The target was a DUF4406 domain-containing protein from an uncultured Selenomonas species.

Target sequence: MKKYYLSHPYTGNETENIASARRKKVMIQASCTDALVINPLDFFLGIDEVLTHAEVMEKAIFLLKDCDAMILCAGWQDSKGCQEEDVYAKENGIGVIPFSKWDMGACS

Starting minibinder sequence: MSSSPSSPEITRRLDAYIELYERLKELAARSGSADDADELLRELIQELQRRIRAFARLLIAEEAEEEEQ

The predicted pose of the binder on its target:
């Protein structure tokens, strides 16, 4: 069973980013039913008001470190969180797949 | 009609299918039986999954084109 980490912008447009991330998680999960798609926003909603960026990123990296690949979503170039996740993935040999290049037949 | 749906229209349709899909999966998990009603529920879930996949392909293609601009 493959684990995919969804790297999606959050800060600055939180409501729309939450909706977008949830949508993309289901899109990938529907293409690969025998995989696990991890959307870190699923874990941080409700407690992000009491955590610093560094604390959130520490938990996000804890989830990412054991994933087989990271799916990198649009807007990542302007997102501090996505940039930090991208650096981590590249430094630790975790493959990075742009969402726009996701193959809906990848698990068929 | 004959034109490709726009990104906001694709997004609206996809969100509607996803919401229904998730609601039906929750209902199926609570049911736990294999009666005729549960079989129809599973068939509906599968159809929604197919629609989600179809609209997902459209959204992915549109995002890929935008990145090439």

All structures, and the effect of every edit on binding, were computed predictions rather than measurements.

The first trial put glycine in place of the binder's Glu63, and predicted binding was greatly reduced. From the second helix, the glutamate had formed a salt bridge with target Lys24 and rested against Phe99, whereas glycine only grazed target Ser100. Losing these contacts probably mattered, and glycine may also have loosened the helix. The starting design remained the current lead.

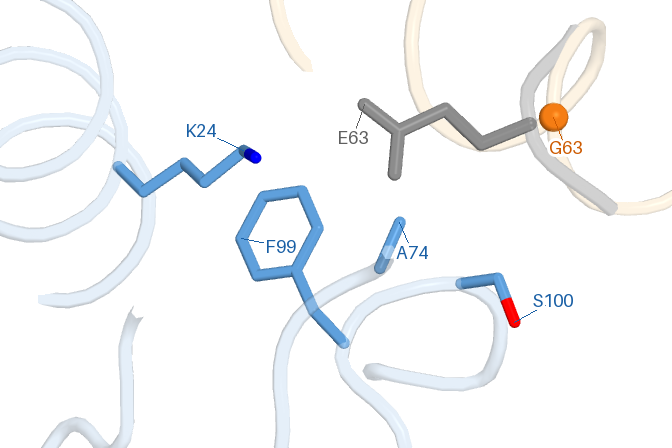
Glycine in place of Glu63, with the old side chain in gray, the new residue in orange and target Lys24, Ala74, Phe99 and Ser100 in blue. Each close-up shows one of several predicted models, with close polar atoms joined by dashes; the text goes by what most predictions agree on, which may be fewer bonds.

Valine in place of Thr11, in the binder's first helix, improved predicted binding. Both residues lay against target Arg23, so the contacts did not explain the gain. Valine has a methyl where threonine has a hydroxyl, which may have better suited the hydrocarbon stretch of the arginine. Although binder Arg53 no longer packed against target Ala30, this design became the current lead.

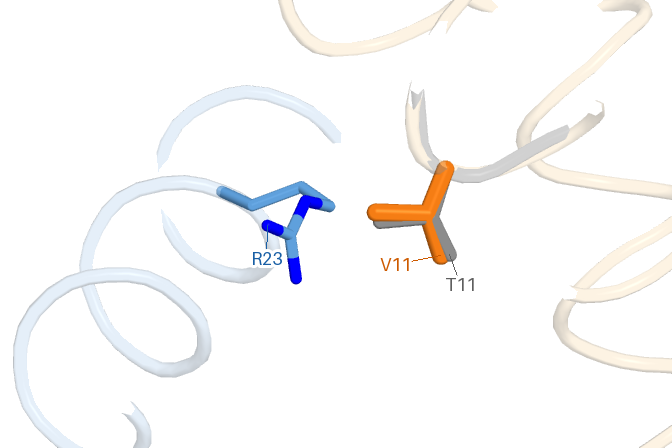
Valine in place of Thr11, beside target Arg23.

Glutamine in place of both Asp15 and Ile18 sharply reduced predicted binding. In the first helix, Asp15 had paired its charge with target Arg23, while Ile18 had covered Arg23 and Val26. The variant could not be placed reliably on the target. Removing a salt bridge and a hydrophobic contact together was a plausible cause, but the share of each edit was unknown.

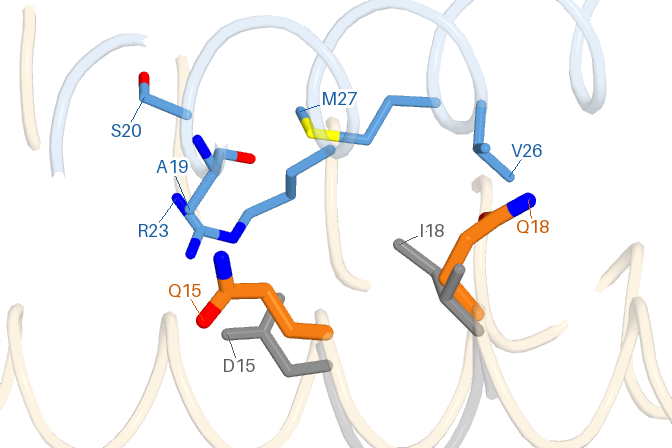
Glutamine in place of Asp15 and Ile18, laid onto the earlier design's pose near target Arg23, Val26 and Met27.

With tryptophan in place of Ile60, predicted binding fell far below that of the current lead. The isoleucine had nestled among target Met27, Phe99, Ser100, Trp102 and Met104, and no dependable bound arrangement emerged for the variant. This largely hydrophobic site probably lacked room for an indole ring.

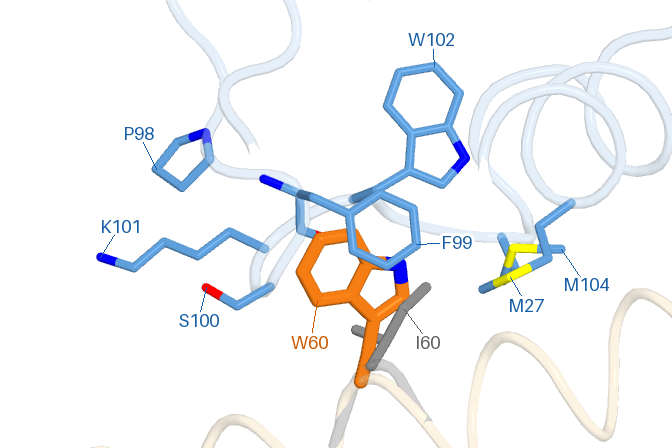
Tryptophan in place of Ile60, laid onto the earlier design's pose among target Met27, Phe99, Ser100, Trp102 and Met104.

Lysine in place of Glu63 caused a large reduction in predicted binding. The salt bridge to target Lys24 and the contact with Phe99 gave way to a contact with Met104, and the binder shifted. It gained contacts with target Arg22 and Val26, but binder Leu14 left target Met27, and binder Gln49 and Arg53 lost their hydrogen bonds to the target's Ala30 backbone. Together with the glycine result, this suggested that the acid helped to anchor the second helix. Repulsion between the two lysines may have added to the cost.

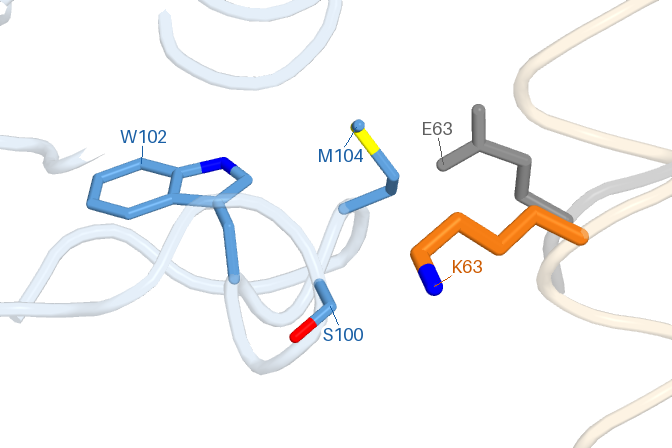
Lysine in place of Glu63, with the old binder laid onto the new pose near target Ser100, Trp102 and Met104.

The next trial put glutamine in place of Glu67, near the binder's C terminus, and predicted binding was reduced. Glutamine preserved the hydrogen bond to target Ser100, so no lost contact accounted for the result. Because the two side chains are close in size and shape, the negative charge itself was probably useful.

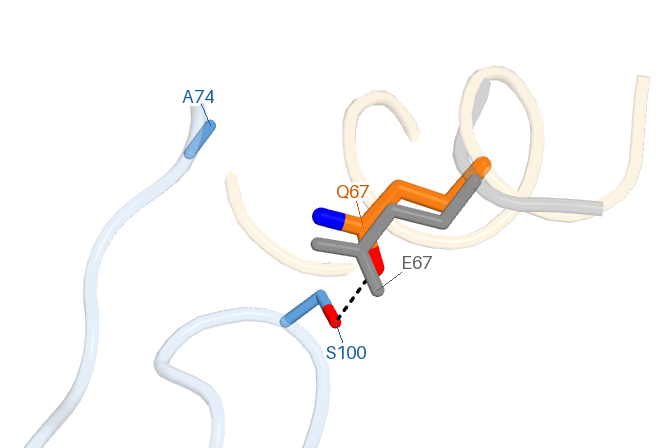
Glutamine in place of Glu67, near target Ala74 and Ser100.

Arginine in place of Glu67 reduced predicted binding greatly. The hydrogen bond to target Ser100 dwindled to a glancing contact, although binder Arg53 regained its packing against target Ala30. Reversing the charge thus cost more than neutralizing it, consistent with a preference for an acid here.

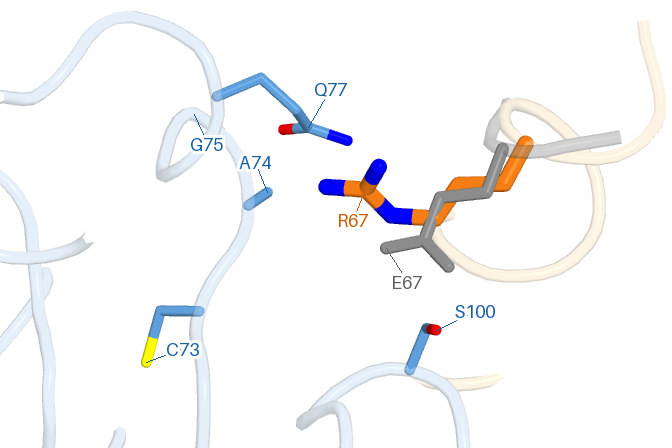
Arginine in place of Glu67, with target Ala74, Gly75, Gln77 and Ser100.

When phenylalanine was put in place of Ala56, predicted binding dropped steeply. The alanine's methyl group had fitted against target Met27 and Met104, whereas the variant had no trustworthy position on the target. Methionines often accommodate aromatic rings, but the second helix probably approached too closely here to admit one.

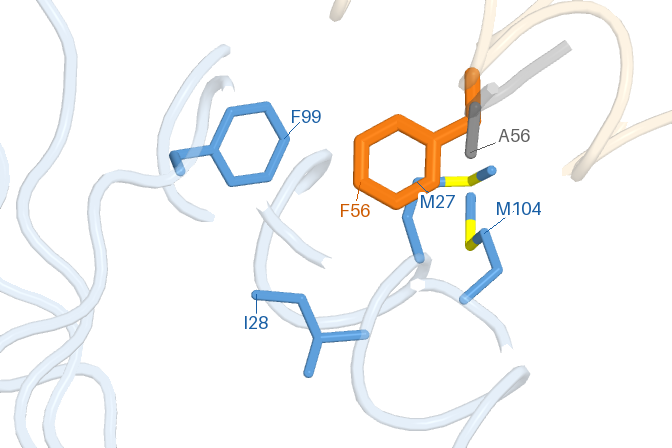
Phenylalanine in place of Ala56, with target Met27, Ile28, Phe99 and Met104.

Histidine in place of Glu67 lowered predicted binding. The hydrogen bond to target Ser100 disappeared and histidine found no lasting partner, while binder Arg53 again settled against target Ala30. A mostly neutral ring apparently could not stand in for the carboxylate. The current lead still differed from the start only by Val11.

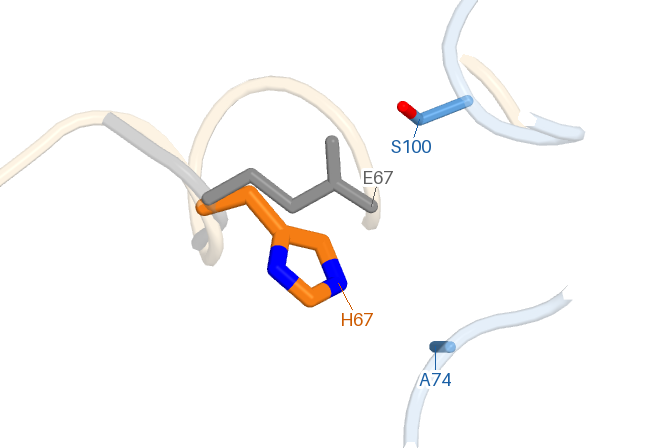
Histidine in place of Glu67, near target Ala74 and Ser100.

With arginine in place of Gln49, in the second helix, predicted binding improved. Arginine kept the hydrogen bond to the backbone of target Ala30 and added packing against Ala30 and Thr33, and binder Arg53 also recovered its packing against Ala30. The longer side chain seemed to cover more surface while still serving as a hydrogen bond donor. Arg49 joined Val11 in the current lead.

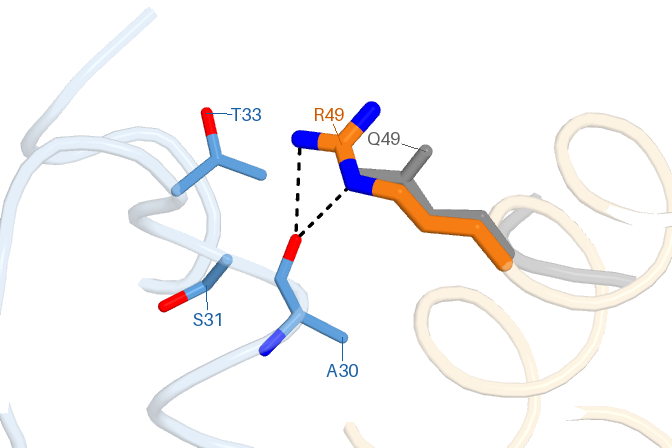
Arginine in place of Gln49, beside target Ala30, Ser31 and Thr33.

Serine in place of Glu63, combined with aspartate in place of Glu67, left predicted binding much reduced. Ser63 gave up target Lys24 and Phe99 and merely brushed Ser100, while Asp67 made no stable contact. Binder Arg53 lost its hydrogen bonds to the backbone of target Ala30 and Ser31, though new packing appeared at target Ser31 and Val26. Aspartate retained the charge but appeared too short to reach Ser100. Its cost could not be separated from that of losing the salt bridge at position 63.

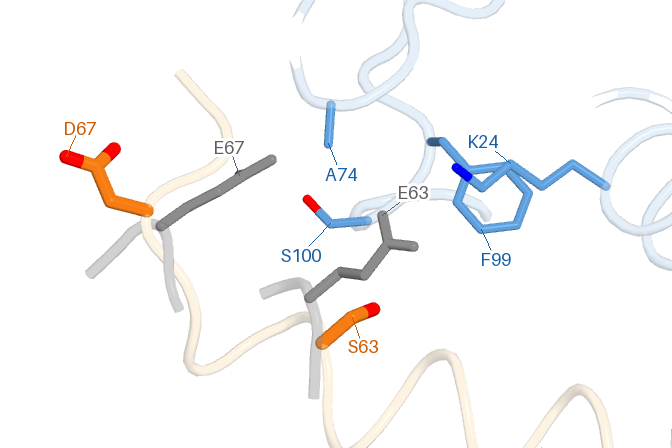
Serine in place of Glu63 and aspartate in place of Glu67, with target Lys24, Ala74, Phe99 and Ser100.

Methionine in place of Glu67 reduced predicted binding. It only skimmed target Gln77 and Ser100, without the former hydrogen bond, and binder Arg53 lost its bonds to the backbone of target Ala30 and Ser31. A long, flexible side chain was apparently insufficient without the acidic tip, and Glu67 stayed.

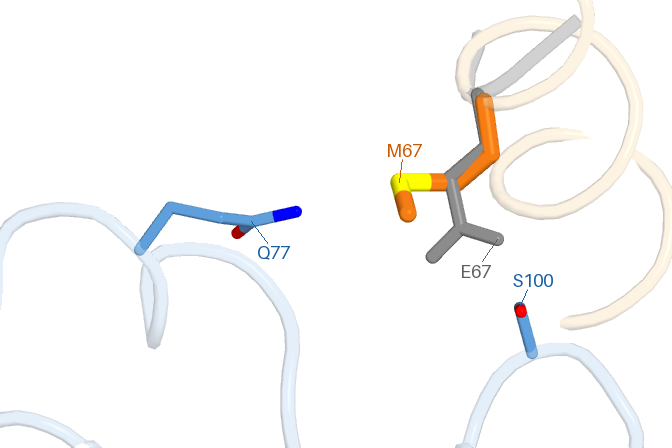
Methionine in place of Glu67, near target Gln77 and Ser100.

Isoleucine in place of Arg53 and phenylalanine in place of Leu59 together improved predicted binding. In the current lead, Arg53 had hydrogen bonded to the backbone of target Ala30, Ser31 and Met104, and isoleucine met the same residues through packing alone. Leu59 had touched only target Met27, whereas the phenylalanine also reached Lys24 and Phe99. Nearby, binder Ile60 lost contact with target Met27 and Trp102, and binder Glu63 with target Phe99. Broader nonpolar packing may have outweighed these losses, although neither edit was tested alone. Both were carried into the current lead.

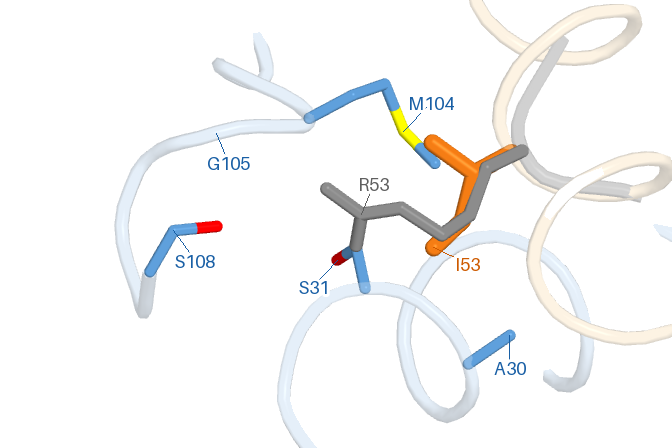
Isoleucine in place of Arg53, with target Ala30, Ser31, Met104 and Gly105.

Aspartate in place of the binder's Glu22 left predicted binding essentially unchanged. The glutamate had made only marginal contact with target Val26, and the shorter acid had no consistent partner. This first-helix position seemed to contribute little, and the edit was not kept.

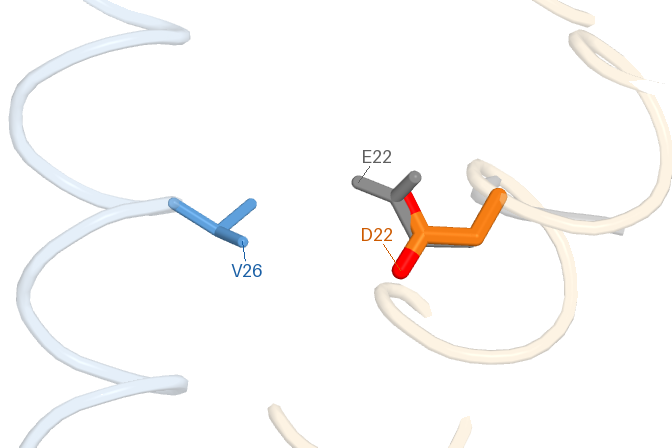
Aspartate in place of binder Glu22, near target Val26.

With lysine in place of the binder's own Arg23 and alanine in place of its Glu68, predicted binding stayed about the same. Neither position engaged the target steadily before or after, which probably explained the tolerance. The current lead was retained.

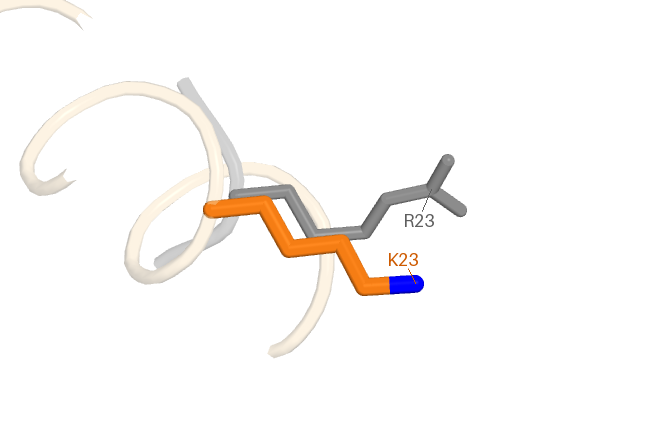
Lysine in place of binder Arg23, with no target residue close enough to be drawn.

Phenylalanine in place of Leu14, together with isoleucine in place of Arg49, greatly reduced predicted binding. Phe14 lay against target Arg23 and Met27, as leucine had. Ile49 lost the backbone hydrogen bond to target Ala30 and the contact with Thr33, and scarcely reached Ala30 at all, while binder Glu63 regained target Phe99. The losses at position 49 offered the more visible explanation, but crowding by the larger ring at position 14 could not be excluded. Neither edit was kept.

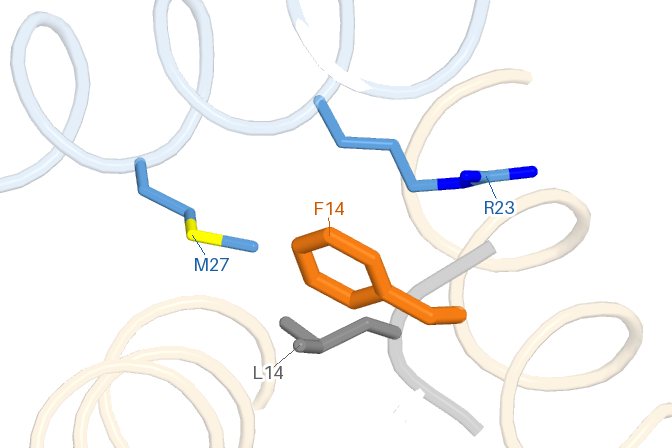
Phenylalanine in place of Leu14, beside target Arg23 and Met27.

The best design overall carried valine in place of Thr11, arginine in place of Gln49, isoleucine in place of Arg53 and phenylalanine in place of Leu59. Its predicted binding was greatly improved over the start, and its interface was modelled with confidence.

Final sequence: MSSSPSSPEIVRRLDAYIELYERLKELAARSGSADDADELLRELIQELRRRIIAFARLFIAEEAEEEEQ

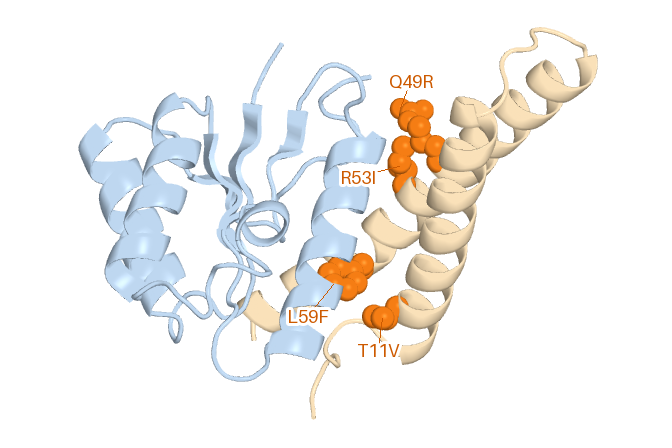
The whole final complex, with the target in pale blue, the binder in pale orange and the side chains that differ from the start as orange spheres.

Against this target, the predictions favored a closely fitted hydrophobic face bordered by specific polar contacts. On the binder's first helix, Val11, Leu14, Ile18 and Tyr21 covered target Arg23, Val26 and Met27, while Asp15 paired with target Arg23. On the second, the preferred combination was a small residue at 56, isoleucine at 60 and, judged only as a pair, isoleucine at 53 with phenylalanine at 59. Between them, these covered the target surface around Met27, Ala30, Phe99 and Met104. At the borders, the predictions favored a long hydrogen bond donor such as arginine at 49 for the target's Ala30 backbone, and glutamates at 63 and 67 for target Lys24 and Ser100. They disfavored bulky aromatic rings at 56 or 60, neutral or positive replacements for either glutamate, and the paired edits that removed Asp15 with Ile18 or Leu14 with Arg49.